Variants of a minibinder against a DUF4911 domain-containing protein

The target, a DUF4911 domain-containing protein from Desulfovibrionaceae: MAKKRTRKPRPPLPAPSWSSMLYARIDKKYIGMFRFLLEAQDNLGYASVVDNYECILKITFSPHQEREMRAFLKGMQTTIPFEVFERPAT

The starting binder, 87 residues long: SFEEAAQRLDLLQKNLAALFYELLSEKEQEKAIEAMNKAYEGQGRPDTRAKTIRFIRRMKKAVRDFVELHLSSPETKAQFLNVLDSH

A model of the two together, with the target as the first chain:
């Protein structure tokens, strides 16, 4: 895996302002398990409550692990119902 | 130290999550979801040794209660309790 990086630039790297965070809309009754499962992934990321009334979590992660985080969230959606979204563009 | 407590929590969470995915039926997973919600309710990420140890105790109690109330397989119960008792 590391050696493919010695070649010059694979461009479709997104230049996203959101590479270090995503958001989830999730019912309050699932927030505990969501955090538990996410925090159980070796240093993948963290979740914090942004809006209790809209049931929104902020998911913080290293930009280097965005693909892994998105794959993890997609897998967790098979166990827990929630929606993933990104911040609006400014 | 805080770092040791945080590592203890990380290992506890990792080992419990593995059991959740490997050993629980869908019905048992629904009850575990309730237990984890109870454990995390009102809890931010702990950032001191004392907060981390209190959170570990809180999580262990929630999981122990879940195991005792909702699991019927002696082998599954033993695996959960072993993780709780070793962390």
């Amino acid at each position: 895996m590391a050696k493919k990086r010695t070649r010059k630039p694979r461009p479709p790297l997104p230049a996203p302002s959101w590479s270090s965070m995503l958001y989830a809309r999730i019912d309050k009754k699932y927030i505990g398990m969501f955090r538990f499962l996410l925090e159980a992934q070796d240093n993948l990321g963290y979740a914090s409550v942004v809006d209790n009334y809209e049931c929104i979590l902020k998911i913080t992660f290293s930009p280097h692990q965005e693909r892994e985080m998105r794959a993890f969230l997609k897998g967790m959606q098979t166990t827990i119902p929630f929606e993933v979204f990104e911040r609006p563009a400014t | 130290s805080f770092e040791e407590a945080a590592q203890r929590l990380d290992l506890l969470q990792k080992n419990l999550a593995a059991l959740f995915y490997e050993l629980l039926s869908e019905k048992e997973q629904e009850k575990a979801i309730e237990a984890m919600n109870k454990a995390y309710e009102g809890q931010g990420r702990p950032d001191t040794r004392a907060k981390t140890i209190r959170f570990i105790r809180r999580m262990k109690k929630a999981v122990r209660d879940f195991v005792e109330l909702h699991l019927s397989s002696p082998e599954t119960k033993a695996q959960f309790l072993n993780v709780l008792d070793s962390h």

The site was mostly helical. The target offered a hydrophobic patch of Met33, Phe36, Leu37 and Ala40, bordered by the charged Arg35, Glu39 and Asp42, and the binder covered it mainly with its first two helices. Every structure and outcome here reflects a computer model's judgment of the interface, and none was measured. Each trial was compared with the reference, the best design up to that point.

Trial 1, p.Gln13Asn + p.Phe20Met, was predicted to be strongly deleterious. On the binder's first helix, Gln13 had touched target Phe36 and Ala40 and hydrogen-bonded to Glu39, while binder Phe20 lay against target Met33 and Thr79. The variant could not be placed reliably. A shorter amide or a missing ring could each have been responsible.

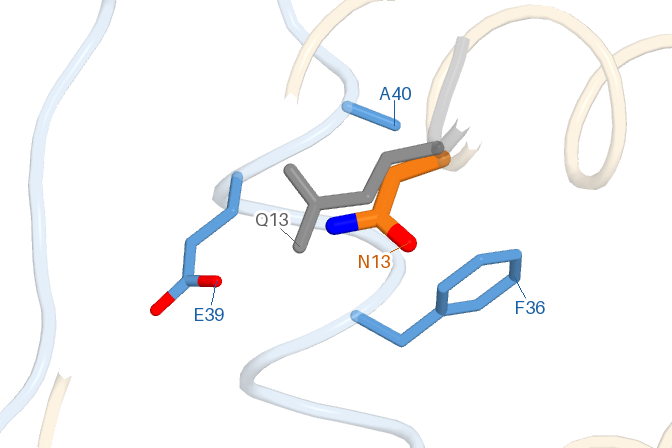
The p.Gln13Asn swap overlaid on the reference pose, with the old side chain gray, the new one orange, and target Phe36, Glu39 and Ala40 blue. Each close-up shows one of several predicted models, with close polar atoms joined by dashes; the text goes by what most predictions agree on, which may be fewer bonds.

Trial 2, p.Tyr40Asp, was expected to reduce affinity sharply. This tyrosine on the binder's second helix had rested across target Gly32, Arg35 and Phe36. Aspartate might seem a partner for the arginine, but no dependable complex emerged, perhaps because a small charged group could not cover that surface.

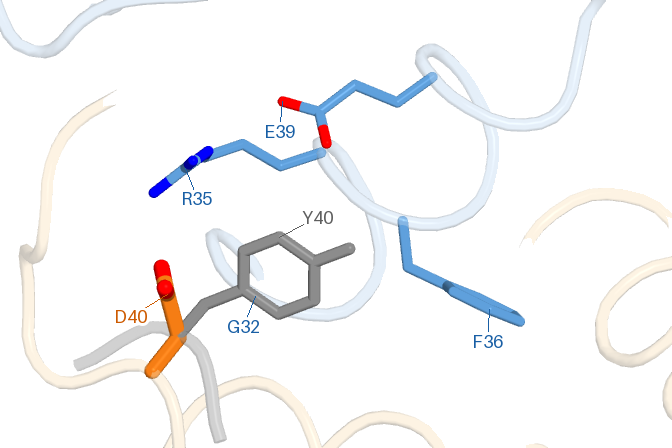
The p.Tyr40Asp swap on the reference pose, beside target Gly32, Arg35, Phe36 and Glu39.

In trial 3, p.Gly44Tyr was predicted to be deleterious. The glycine, in a binder loop, had only grazed target Arg35, and the variant's placement was uncertain. Glycine allows backbone shapes that other residues resist, which may have mattered more than the contact.

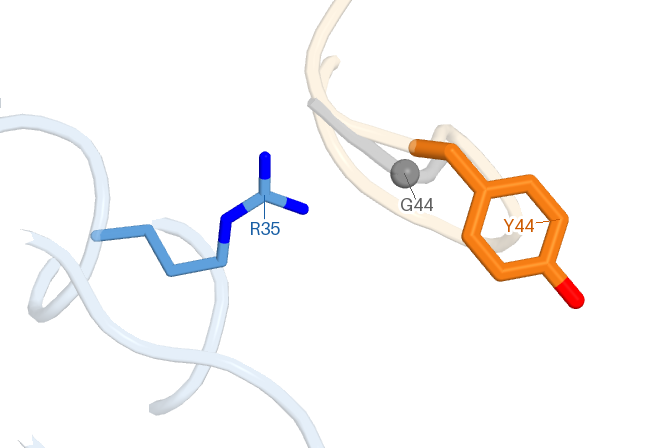
The p.Gly44Tyr swap near target Arg35.

Trial 4 made p.Ile33Met, which was expected to reduce affinity. From the second helix, the isoleucine had met target Tyr30 and Met33. Methionine gave no trustworthy arrangement, suggesting that a compact, branched shape mattered as well as hydrophobicity.

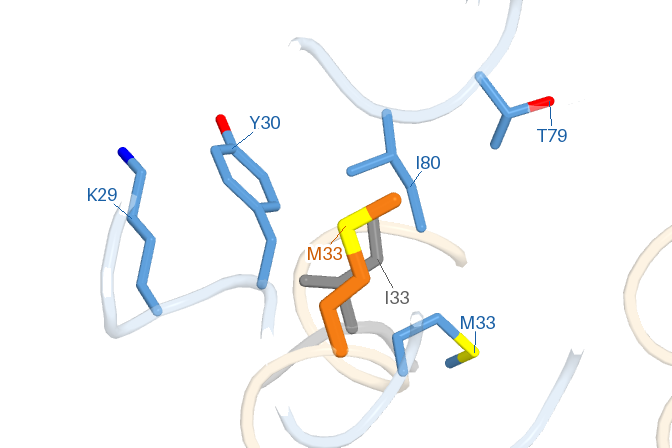
The p.Ile33Met swap among target Lys29, Tyr30, Met33, Thr79 and Ile80.

For trial 5, p.Gln13Trp, the prediction was strongly deleterious. The glutamine had combined contact with target Phe36 and Ala40 with a hydrogen bond to Glu39. With tryptophan the binding mode was unresolved, and the large ring plausibly crowded that spot.

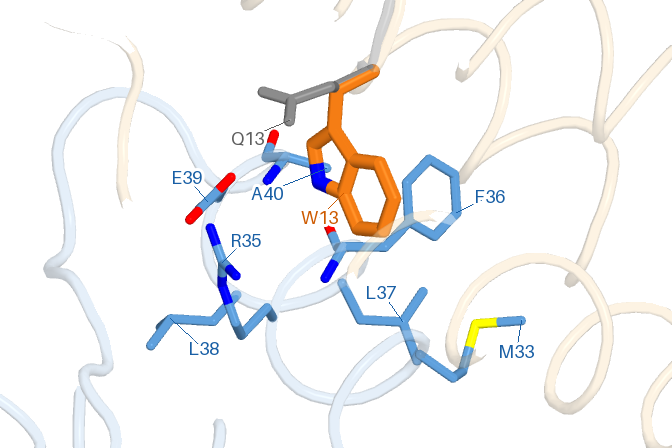
The p.Gln13Trp swap on the reference pose, with target residues including Phe36, Glu39 and Ala40.

Trial 6, p.Tyr40Trp, was expected to reduce affinity greatly. The tyrosine's fit over target Gly32, Arg35 and Phe36 gave way to an uncertain complex. Being aromatic was apparently not enough, and the wider ring may not have fitted.

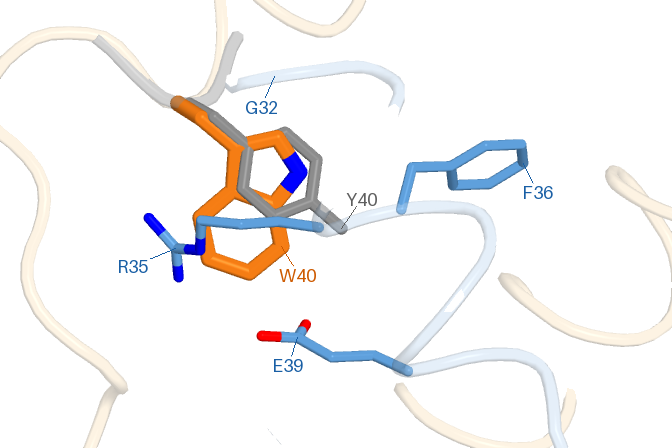
The p.Tyr40Trp swap on the reference pose, facing target Gly32, Arg35, Phe36 and Glu39.

In trial 7, p.Met36Leu was predicted to be highly deleterious. Binder Met36, on the second helix, had nestled against target Met33 and Phe36, and the variant found no convincing position. Leucine is shorter and branched, so it may have been unable to follow methionine's path.

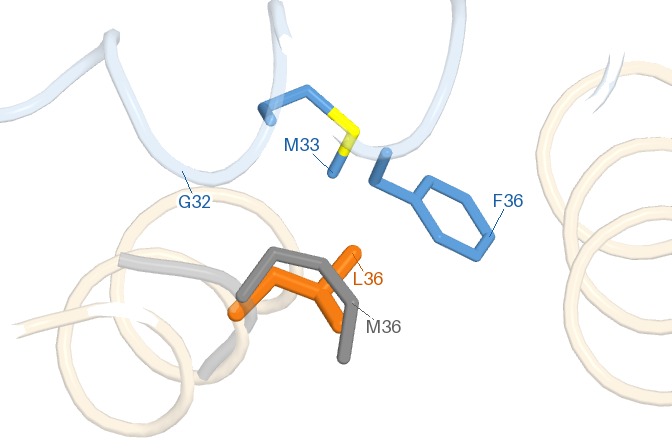
The p.Met36Leu swap beside target Gly32, Met33 and Phe36.

Trial 8, p.Tyr40Glu, was expected to reduce affinity steeply. Glutamate reaches farther than aspartate, yet it too left the complex poorly defined. The surface at target Gly32, Arg35 and Phe36 seemed to prefer a ring of tyrosine's size to either an acid or a larger ring.

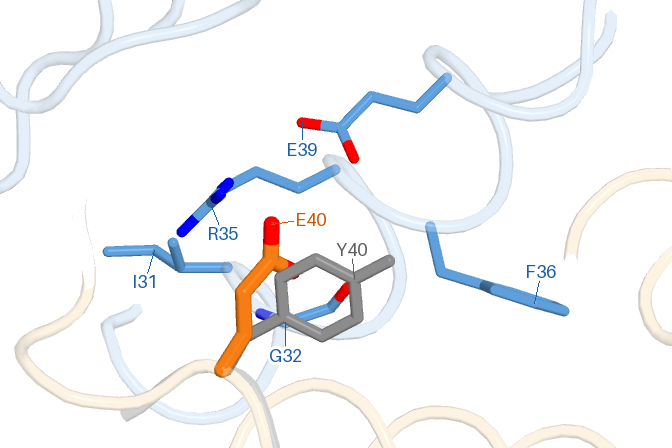
The p.Tyr40Glu swap on the reference pose, near target Ile31, Gly32, Arg35, Phe36 and Glu39.

Trial 9 introduced p.Leu16Arg and was predicted to be strongly deleterious. The leucine, on the first helix, had leaned on target Phe36. Arginine's contacts could not be assigned with confidence, but bringing a charge into this hydrophobic cluster was probably costly.

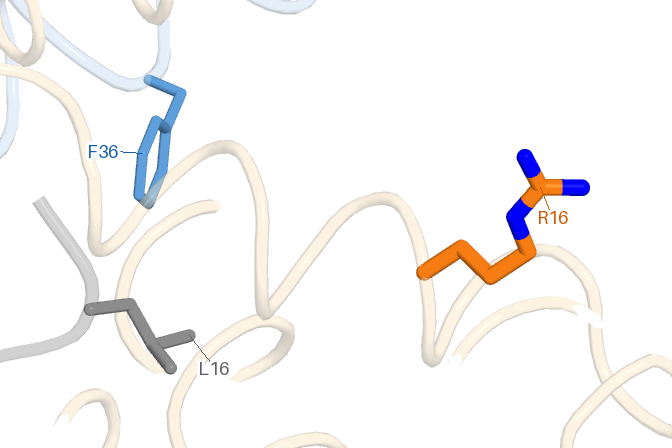
The p.Leu16Arg swap on the reference pose, next to target Phe36.

Trial 10, p.Tyr21Leu, was expected to enhance affinity. The tyrosine, on the first helix, had lain against target Leu37, whereas leucine only brushed target Thr79. These contacts did not explain the gain. The variant became the reference.

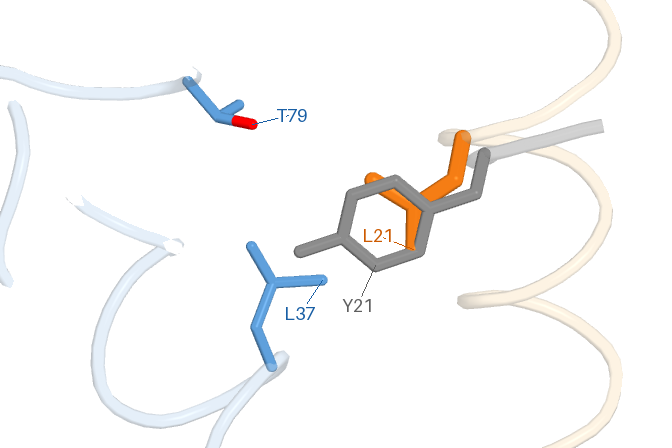
The p.Tyr21Leu swap with target Leu37 and Thr79.

In trial 11, p.Asp10His was predicted to be strongly beneficial. The aspartate, on the first helix, had made no lasting contact. Histidine touched target Ala40 and hydrogen-bonded to Asp42 and the backbone of Glu39, although binder Phe20 lost a contact with target Leu37. Replacing a negative charge with a hydrogen-bond donor likely suited this acidic edge. The new reference carried both His10 and Leu21.

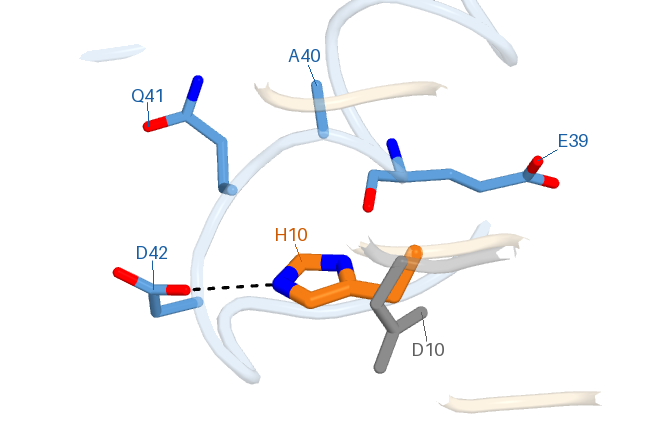
The p.Asp10His swap alongside target Glu39, Ala40, Gln41 and Asp42.

Trial 12, p.Ser72Thr, was predicted to be neutral. Neither side chain at this binder loop position engaged the target consistently, and the swap was not kept.

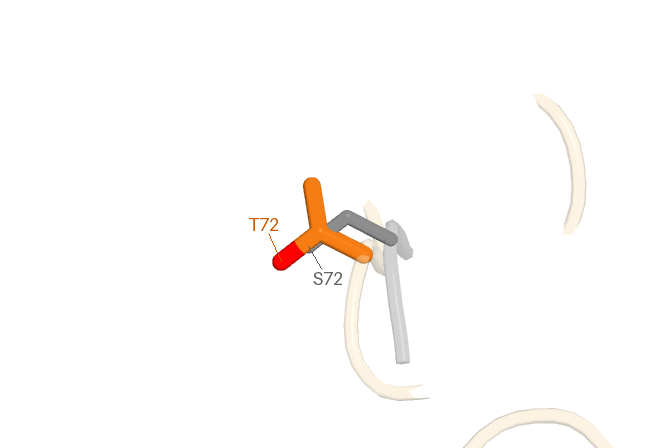
The p.Ser72Thr swap, with no target residue near enough to draw.

Trial 13, p.Gln29Lys + p.Ser72Thr, was expected to leave affinity about unchanged. On the second helix, lysine gave up the glutamine's glancing contact with target Thr79, while binder position 72 remained unengaged. Neither swap was carried forward.

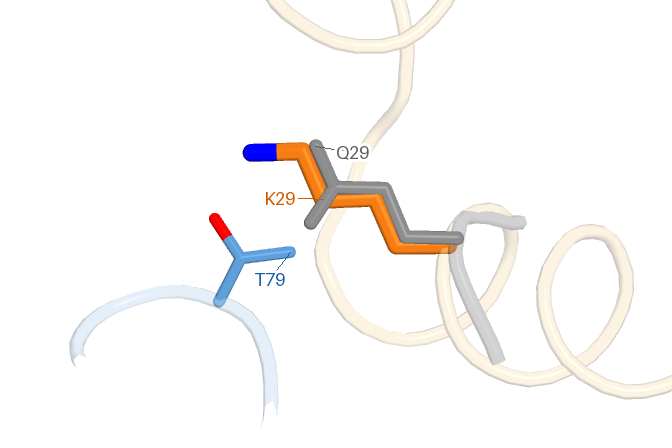
The p.Gln29Lys swap near target Thr79.

Trial 14, p.Leu21Tyr + p.Ala32Phe, was predicted to be beneficial. Where leucine had skimmed target Thr79, the restored tyrosine lay against Leu37 and Thr79 and hydrogen-bonded to the latter. On the second helix, alanine had scarcely reached target Met33, whereas phenylalanine pressed on both Met33 and Phe36. The added ring may have filled out the hydrophobic interface, but it was never tested alone, and leucine had earlier outranked tyrosine at position 21. The credit therefore went to the pair, which joined His10 in the reference.

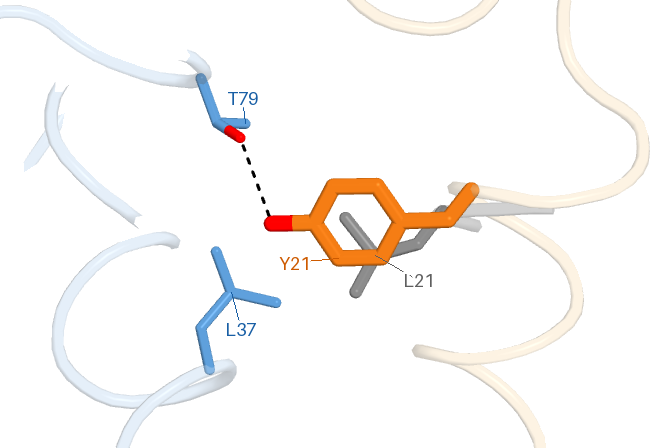
The p.Leu21Tyr swap with target Leu37 and Thr79.

For trial 15, p.Gln43Met, the prediction was neutral. This binder loop residue kept its backbone hydrogen bond to target Arg35, which presumably depended little on the side chain. The reference stayed as it was.

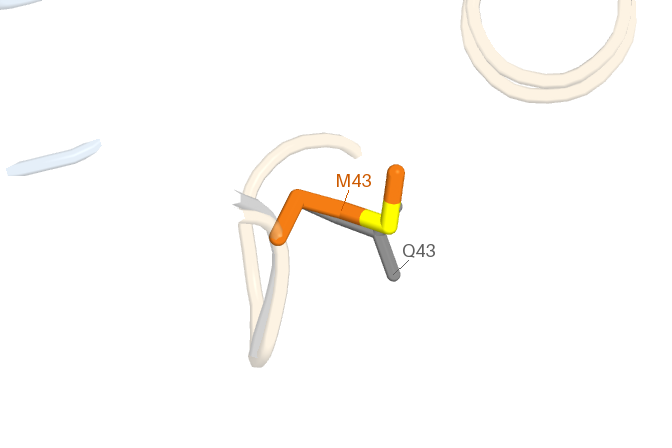
The p.Gln43Met swap, with no target residue close enough to show.

Trial 16, p.Met36Phe, was expected to reduce affinity severely. Methionine had touched target Met33 and Phe36, but the ring kept only the latter. Met59, on the binder's third helix, also lost contact with target Phe36, though binder Asn37 gained a hydrogen bond to the backbone of target Gly32. Together with the leucine result, this suggested a space suited to a slender, flexible chain.

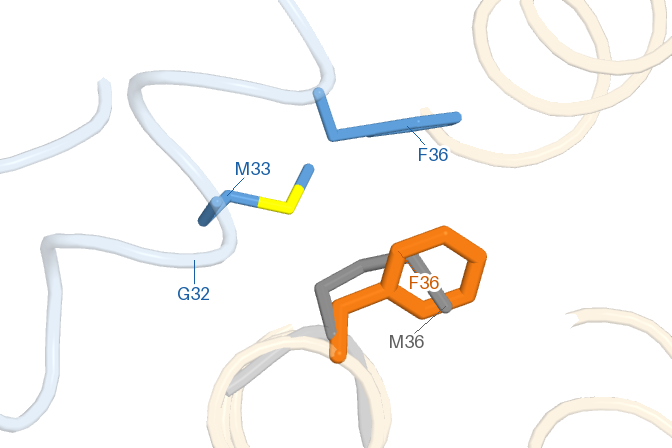
The p.Met36Phe swap beside target Gly32, Met33 and Phe36.

In trial 17, p.Gln13Tyr was predicted to be deleterious. Tyrosine still touched target Phe36, Glu39 and Ala40, but the hydrogen bond to Glu39 disappeared, as did the contact between binder Met59 and target Phe36. Glutamine probably offered the reach for that bond without the bulk of a ring.

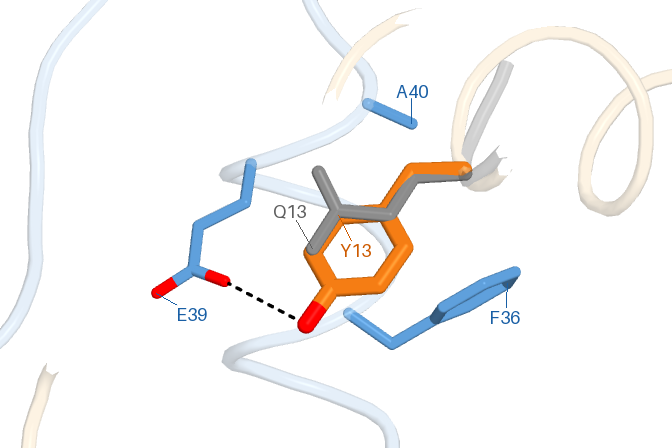
The p.Gln13Tyr swap against target Phe36, Glu39 and Ala40.

The best design overall came from trial 14. Because position 21 had returned to tyrosine, it differed from the start only by p.Asp10His + p.Ala32Phe, a combination expected to enhance affinity greatly, and its interface was modelled with confidence.

Its sequence: SFEEAAQRLHLLQKNLAALFYELLSEKEQEKFIEAMNKAYEGQGRPDTRAKTIRFIRRMKKAVRDFVELHLSSPETKAQFLNVLDSH

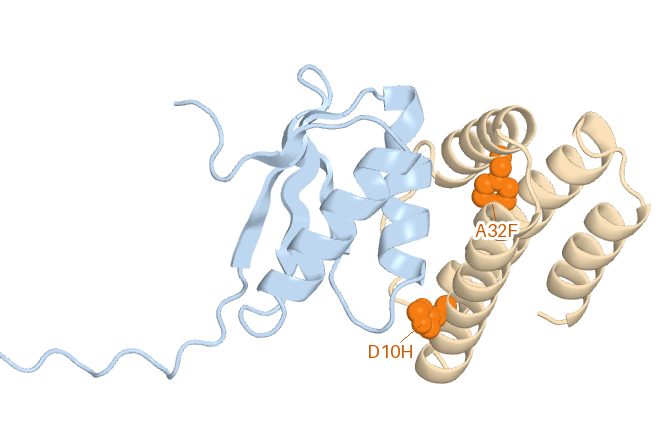
The final complex, with the target pale blue, the binder pale orange, and the side chains from p.Asp10His + p.Ala32Phe as orange spheres.

So what did this target want from a binder? The predictions favored a close hydrophobic fit around target Phe36, supplied by binder Leu16, Ala17, Phe32, Met36 and Met59, with binder Phe20, Tyr21 and Ile33 extending the cover over target Met33, Leu37 and Thr79. Along the acidic edge of target Glu39 and Asp42, they favored hydrogen-bond donors, namely binder His10, Gln13 and Tyr40, alongside a salt bridge from Lys14.

Shape counted as well as chemistry. Among the binder residues tried, the predictions preferred glutamine at 13, branched isoleucine at 33, flexible methionine at 36, tyrosine at 40 and glycine at 44. They argued against acids at 10 or 40, arginine at 16, aromatic rings at 13 or 36, and a larger ring at 40.